# Side-chain changes in a nanobody modelled against YdaS

The target is YdaS, the antitoxin of the YdaST toxin-antitoxin system: MTLCDQLLKTADMFCAATGMSRARVSTIVLSGGLRIDHIEAGGDIRTKSFERAMQWFSDNWPDEASWPDGVARPAKALKLEAAE

The starting nanobody (VHH) is: QVQLVESGGGLVQAEGSLRLSCLVSGDIDDAFYEGWYRQAPGKQREFVARINYNGGAVYADSVRGRFTISKDNSKKTLYLQMGSLQPEDTAVYYCRLQDGRAYWGQGTQVTVSS

The two are predicted to dock like this:
Amino acid sequence: MTLCDQLLKTADMFCAATGMSRARVSTIVLSGGLRIDHIEAGGDIRTKSFERAMQWFSDNWPDEASWPDGVARPAKALKLEAAE
Amino acid sequence: QVQLVESGGGLVQAEGSLRLSCLVSGDIDDAFYEGWYRQAPGKQREFVARINYNGGAVYADSVRGRFTISKDNSKKTLYLQMGSLQPEDTAVYYCRLQDGRAYWGQGTQVTVSS
Repeated sequence: MTLCDQLLKTADMFCAATGMSRARVSTIVLSGGLRIDHIEAGGDIRTKSFERAMQWFSDNWPDEASWPDGVARPAKALKLEAAE
Repeated sequence: QVQLVESGGGLVQAEGSLRLSCLVSGDIDDAFYEGWYRQAPGKQREFVARINYNGGAVYADSVRGRFTISKDNSKKTLYLQMGSLQPEDTAVYYCRLQDGRAYWGQGTQVTVSS
């Protein structure tokens, strides 16, 4: 599975779990509402952009939703509120 | 600075009802999703209910059909209507908001007596 395939699968599953539009997620994660569509159509993604996107998905993933199979999940960022 | 404040907890008899409120304050336009979690003594915090960005609701199997999550955007308040309460629902209930970061309230105690 390519990095582009991993991004697309992860984004689509996030949108399904949260009800957010692909365009809105694309704007937040890749700084452009059409970026995910462009990647699906054969466009490229920089490795650092991929890493930041995957980190964002991991940090914002609903706890009870399954993470995409075959996609490595970055560890969530350390949070002070973990102690509540 | 975003703050979440729960209220509405208390002591209630089995089969009773309770309505929890979570007031959201601070600079936040739209959450990606908001929800309720609970933690009983000696147990891990568990998911209860979530309201998604599109307004859809998701429930844990243990509360489906008994609890209803809703929100009133004009009052910036998230609600959890709890019906048919049982002693195993006894826990501290926390509201959560996700908008790129996770925000949690301080919790409100719900105790269901038999």

Residues are numbered sequentially along each chain, not by an antibody scheme. All structures, and all verdicts on whether a change helps, harms or maintains binding, come from computation rather than experiment.

The target site combines helical residues (A17, T18, R24, I28, W56, D59, N60) with loop residues (including G19, M20 and W61 through E64). It offers a nonpolar patch, exposed backbone groups, a basic side chain and an acidic pair. The nanobody meets it with all three CDR loops and part of its framework. Each variant is compared with the parent, the best design up to that point.

## R96K + G100H

This variant is predicted to bind more tightly than the starting design. In CDR3, lysine keeps the salt bridge that R96 made with target D63. Histidine preserves the backbone hydrogen bond from position 100 to target N60 and adds a hydrogen bond to target W56. Framework Y37 also comes to rest against target D63. Neither change can be credited separately, and both pass into the new parent.

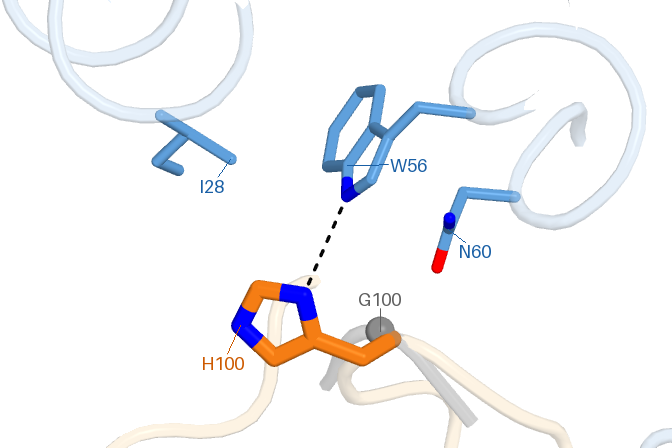
G100H beside target I28, W56 and N60, with the old residue in gray, the new side chain in orange and the target residues in blue. Throughout, dashed lines are the polar contacts of just the one model drawn; the discussion ignores those that don't recur across predictions.

## V58R + D99L

The calculation strongly disfavors this pair. V58 in CDR2 has no lasting contact with the target, and D99 in CDR3 only grazes target N60. The variant cannot be placed reliably on the target, and such sparse parental contacts do not explain why.

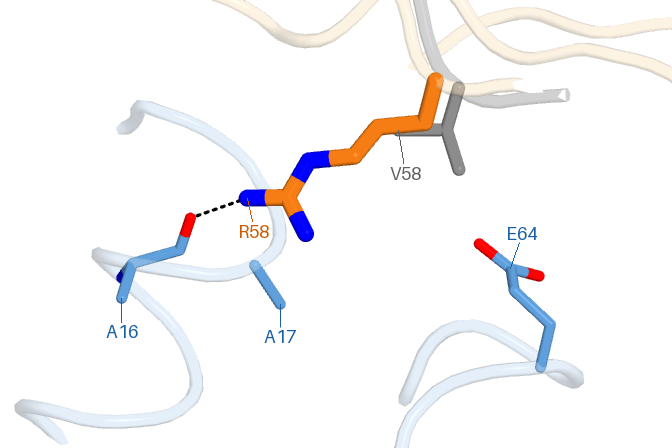
V58R with target A16, A17 and E64.

## F32R + Y33D

Much weaker binding is predicted. In the parent's CDR1, F32 lies against target M20, I28, W56 and N60. Y33 rests on target T18 and P62 and hydrogen-bonds to the backbone of target N60 and W61. No dependable complex emerges for the variant, plausibly because charged groups are costly to bury where these rings sat.

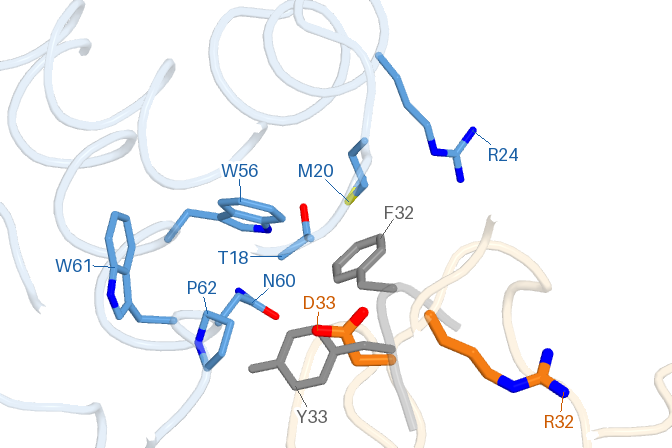
F32R + Y33D laid onto the parent's pose, near target T18, M20, W56, N60 and P62.

## R50L + N54S

These CDR2 changes are heavily disfavored, and the binding arrangement becomes uncertain. R50 forms a salt bridge with target E64, hydrogen-bonds to the backbone of target A17 and leans on target P62. Leucine can supply neither polar interaction, a likely cost, although shortening N54 beside target G19 may also contribute.

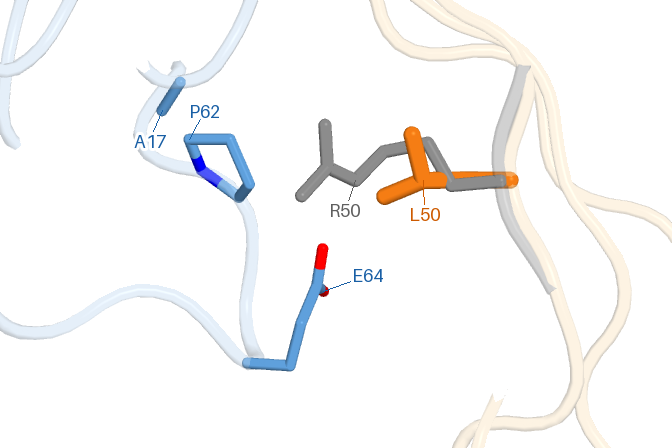
R50L superimposed on the parent's pose, with target A17, P62 and E64.

## F32L + Y33E

The variant is predicted to bind far more weakly, with no trustworthy placement. Leucine keeps binder position 32 nonpolar but lacks the flat face of a ring. Glutamate at 33 cannot donate hydrogen bonds as tyrosine does, and would bring negative charge near target D63 and E64. Either could be responsible.

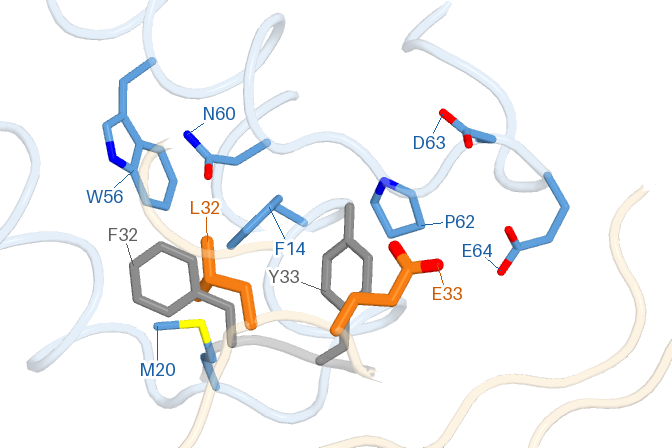
F32L + Y33E laid onto the parent's pose, among target M20, W56, N60 and P62 to E64.

## N54K + K96R

The calculation goes strongly against this combination and yields no reliable complex. Arginine at binder position 96 already paired with target D63 in the starting design, so suspicion falls more on N54K, which puts a long, charged side chain where asparagine touched target G19. That remains an inference, since R96 now sits in a different background.

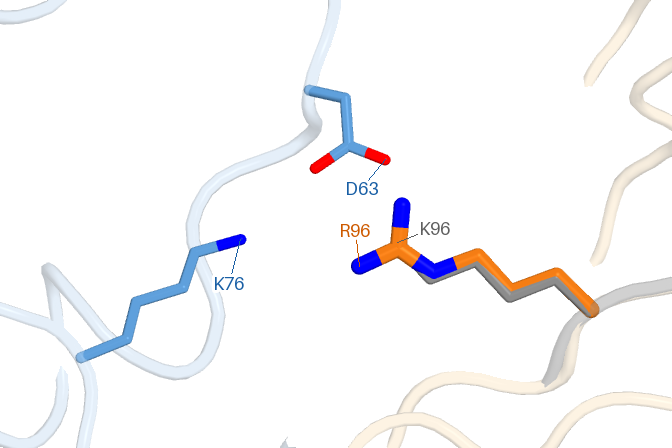
K96R superimposed on the parent's pose, with target D63 and K76.

## Y33L + N54D

Predicted binding falls steeply, and the nanobody's position is left unresolved. Leucine could offer nonpolar surface to target T18 and P62, but has no hydroxyl for the backbone of target N60 and W61. Aspartate keeps the shape of N54 while adding a charge beside target G19.

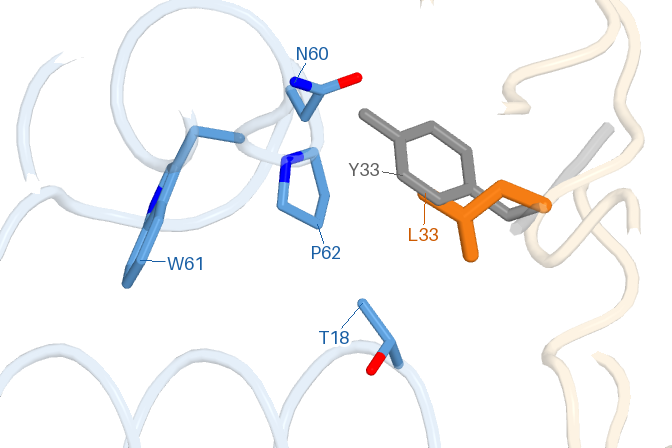
Y33L with target T18, N60, W61 and P62.

## F32K + Y33F

This pair is also strongly disfavored, without a credible docking geometry. Phenylalanine retains the ring of Y33 but drops its hydroxyl, while lysine brings a charge to the nonpolar patch of target M20, I28 and W56. The result cannot tell us what the hydroxyl alone is worth.

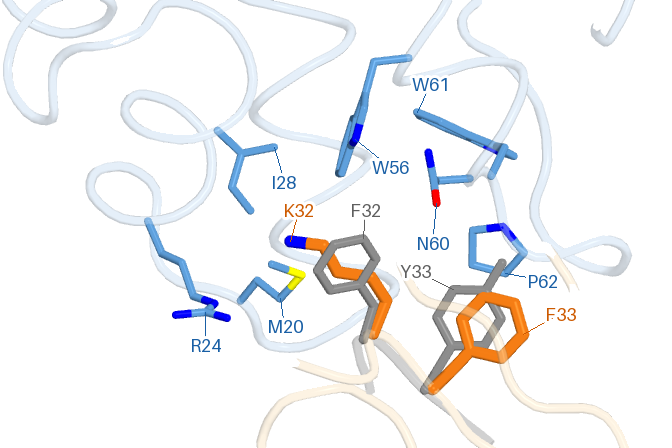
F32K + Y33F laid onto the parent's pose, near target M20, I28, W56, N60 and P62.

## F32G + R101L

The model predicts much weaker binding and settles on no convincing arrangement. Glycine removes the whole side chain that covered the target's nonpolar patch and may loosen CDR1. That seems a greater loss than replacing CDR3 residue R101, which touches target L80 in this parent.

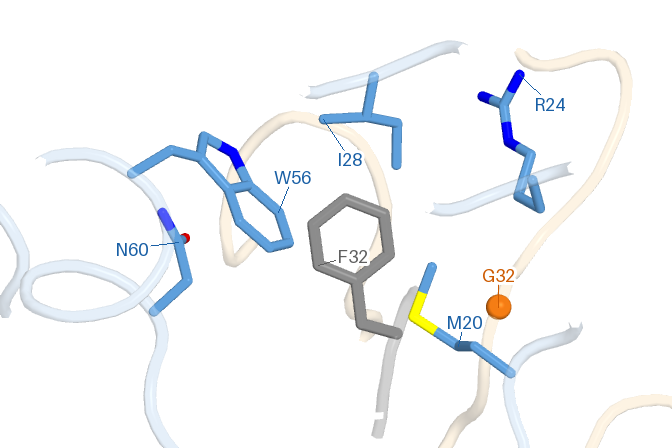
F32G with target M20, R24, I28, W56 and N60.

## N52Y + D99E

The variant is strongly disfavored by the calculation. In CDR2, N52 hydrogen-bonds to the backbone of target A17 and contacts target T18. Tyrosine instead lies against target F14, T18, M20 and P62 and bonds to the backbone of target N60, with the nanobody bound in a different way. Binder E99 makes no lasting contact. The large ring may force the rearrangement, and its new contacts evidently do not compensate.

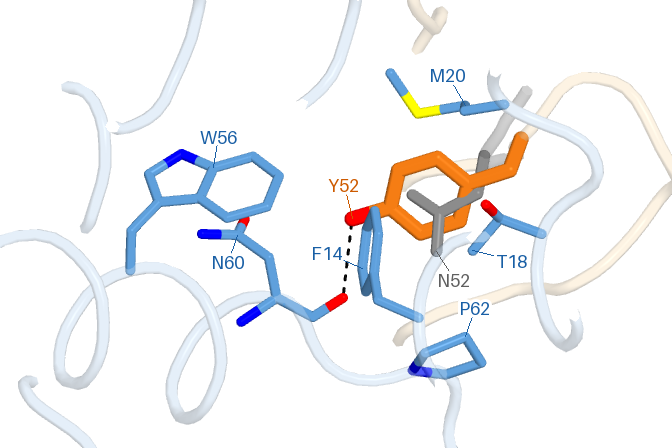
N52Y with target F14, T18, M20, W56, N60 and P62, the parent binder being laid onto the new pose.

## A31V + H100G

Tighter binding is predicted for this pair. Restoring glycine gives up the hydrogen bond to target W56 but keeps the backbone bond to target N60, so the histidine side chain is dispensable here. Neither alanine nor valine at CDR1 position 31 steadily touches the target. Nearby, binder D30 gains a salt bridge with target R24, while binder Y53 lets go of that arginine. Valine may help indirectly by shaping the loop, though its effect is not isolated. This variant becomes the parent.

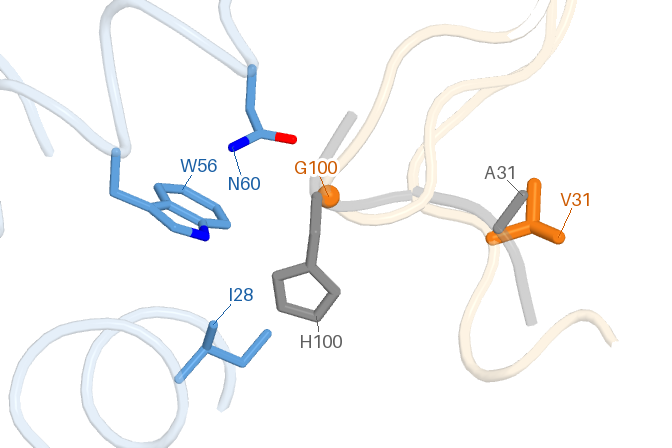
A31V + H100G with target I28, W56 and N60.

## Y53W + G100A

This variant is predicted to bind far more weakly, and its placement is unreliable. Y53 in CDR2 rests on target G19 and M20 and forms a main-chain hydrogen bond with target T18, a fit that the larger tryptophan might disturb. Alanine could restrict CDR3 near target N60, although histidine was accommodated there earlier, so added size alone is a poor explanation at position 100.

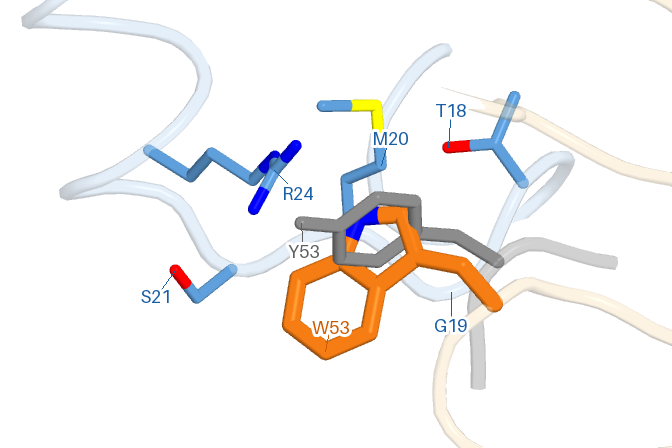
Y53W with target T18, G19, M20, S21 and R24.

## F32M + G100L

The calculation heavily disfavors these changes and finds no well-defined complex. Methionine is nonpolar but more flexible than the F32 ring, and leucine adds branched bulk at binder position 100. Both positions contact target N60 in the parent, so the pair may disturb the same region from two sides.

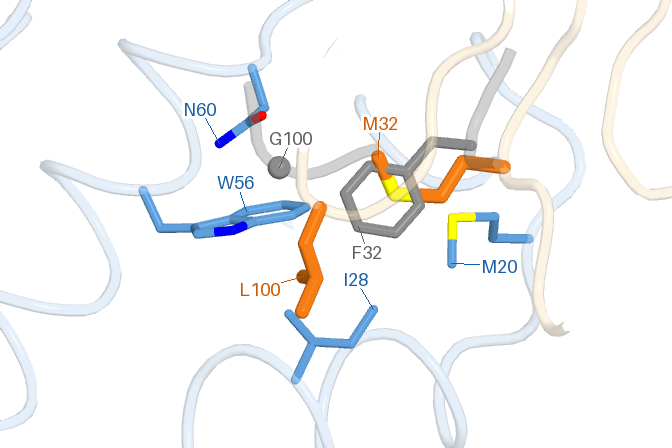
F32M + G100L with target M20, I28, W56 and N60.

## D30E + Y103F

This conservative pair is favored by the calculation. Glutamate keeps the salt bridge from CDR1 to target R24, and its extra methylene may allow a more comfortable geometry. CDR3 position 103 makes no steady target contact with either ring. Binder Y37 gains a hydrogen bond to target E64. The contacts do not single out either change, and both are carried forward.

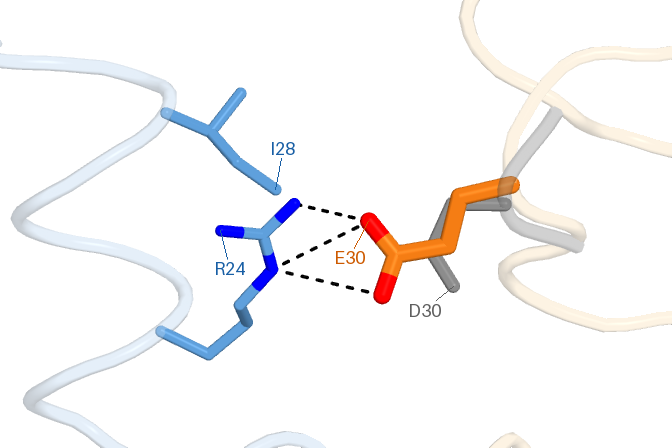
D30E with target R24 and I28.

## F32I + Y33I

Weaker binding is predicted, though the drop is less severe than for the earlier replacements of these rings. Binder I32 contacts target M20, W56 and N60, gaining T18 but losing I28. Binder I33 still rests on target T18 and P62 but cannot make tyrosine's hydrogen bonds to the target backbone. Binder F103 picks up a contact with target A82. Nonpolar bulk appears to hold the complex together without fully replacing the aromatics.

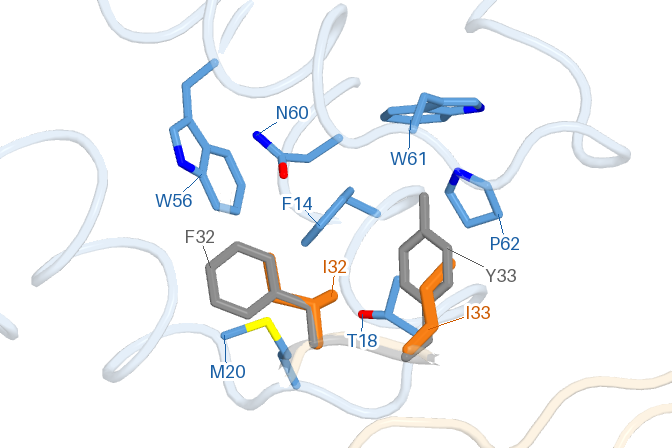
F32I + Y33I with target F14, T18, M20, W56, N60, W61 and P62.

## F32V + R101Q

The variant is strongly disfavored. Valine contacts target F14, T18, M20 and W56, but no longer I28 or N60. The unchanged binder Y33 loses its contact with target T18 and its hydrogen bonds to the backbone of target N60 and W61, while binder Y37 gains a bond to target D63. Position 101 only brushes target N60 before and after, which suggests that shrinking F32 does the harm, partly by unseating its neighbor.

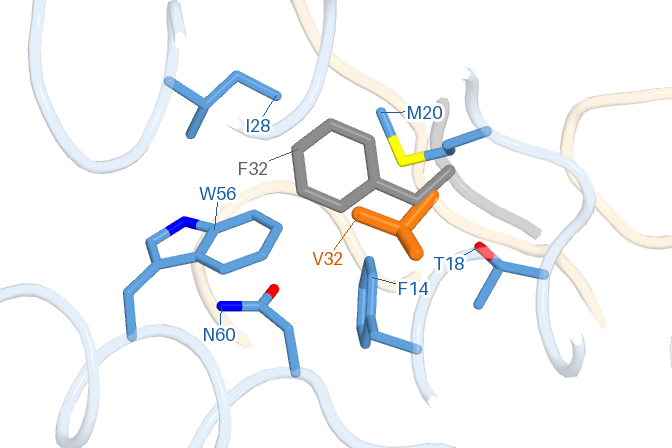
F32V with target F14, T18, M20, I28, W56 and N60.

## Y33N + Y53R

Far weaker binding is expected, and no reliable arrangement is found. Asparagine can donate hydrogen bonds but is probably too short to reach the target backbone as Y33 does. Arginine replaces the ring on target G19 and M20 and would put positive charge near target R24.

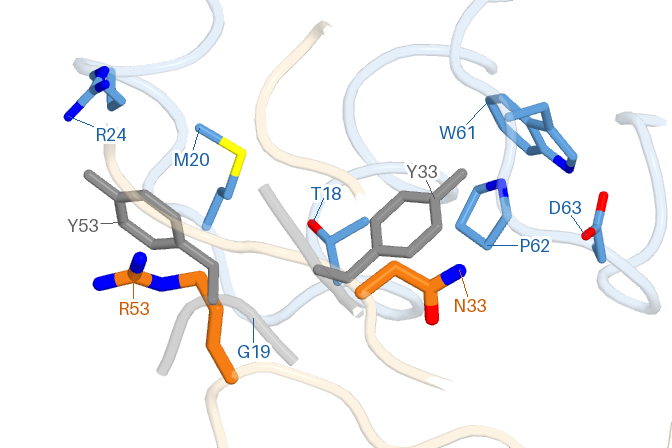
Y33N + Y53R with target T18, G19, M20, R24, W61, P62 and D63.

## R50K + Y53D

The calculation strongly disfavors this variant. Lysine keeps the bonds to target A17 and E64 but loses contact with target P62. Aspartate forms a salt bridge with target R24 while giving up the main-chain bond to target T18 and the contacts with G19 and M20. Binder N52 shifts from target A17 toward T18, G19 and M20, binder F32 leaves target M20, and binder Y33 loses its bond to target W61. The new ion pair seems poor compensation for this wider disturbance.

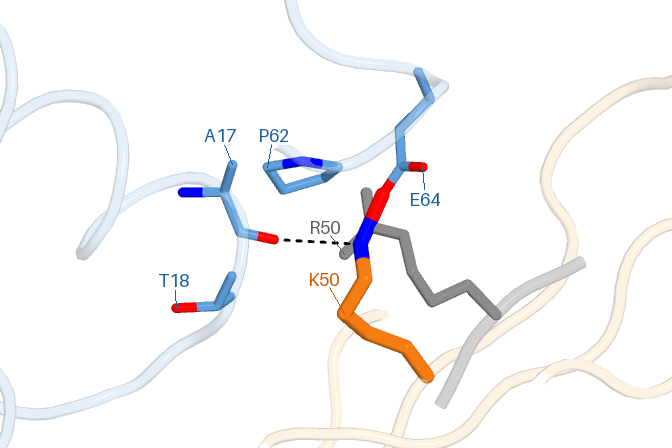
R50K with target A17, T18, P62 and E64.

## N52Q + R101W

This pair is predicted to bind much more weakly. Glutamine retains the contacts of N52 with target A17 and T18 and adds a hydrogen bond to the backbone of target A16. Tryptophan trades a glancing contact with target N60 for one with target L78. The contacts offer no clear explanation for so large a decline.

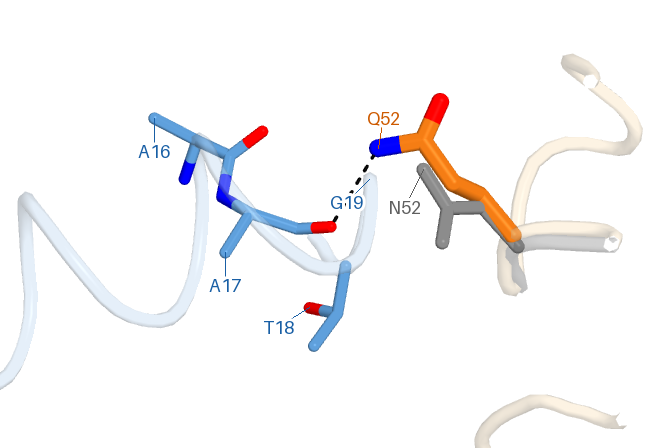
N52Q with target A16, A17, T18 and G19.

## The resulting design and what the site asks of it

The best design carries D30E + A31V + R96K + Y103F. It is predicted to bind far more tightly than the starting nanobody, and its interface is modelled with confidence.

Its sequence is: QVQLVESGGGLVQAEGSLRLSCLVSGDIDEVFYEGWYRQAPGKQREFVARINYNGGAVYADSVRGRFTISKDNSKKTLYLQMGSLQPEDTAVYYCKLQDGRAFWGQGTQVTVSS

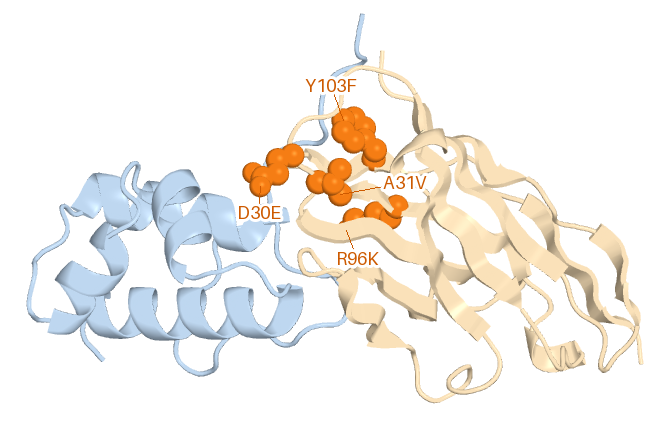
The final complex, with the target in pale blue, the binder in pale orange and the side chains that differ from the start as orange spheres.

The predictions favor an aromatic core in the binder: F32 on target M20, I28 and W56, Y33 linking target T18 and P62 to the backbone of N60 and W61, and Y53 over target G19 and M20. Compact polar residues suit the adjoining surface, with binder N52 at the backbone of target A17 and binder N54 beside target G19. Binder Q98 hydrogen-bonds to target D59 and N60, and the backbone of binder G100 also engages N60.

Around this core, the favored charges complement the target's: binder E30 meets R24, binder R50 meets E64 and binder K96 meets D63. Framework Y37 and F47 also contact the target's acidic loop.

The calculations argue against shrinking or charging the aromatic positions and against enlarging N52, even when new contacts appear. Because every variant pairs two changes, these preferences for single positions are inferences. The predicted gains come with modest changes around an intact core.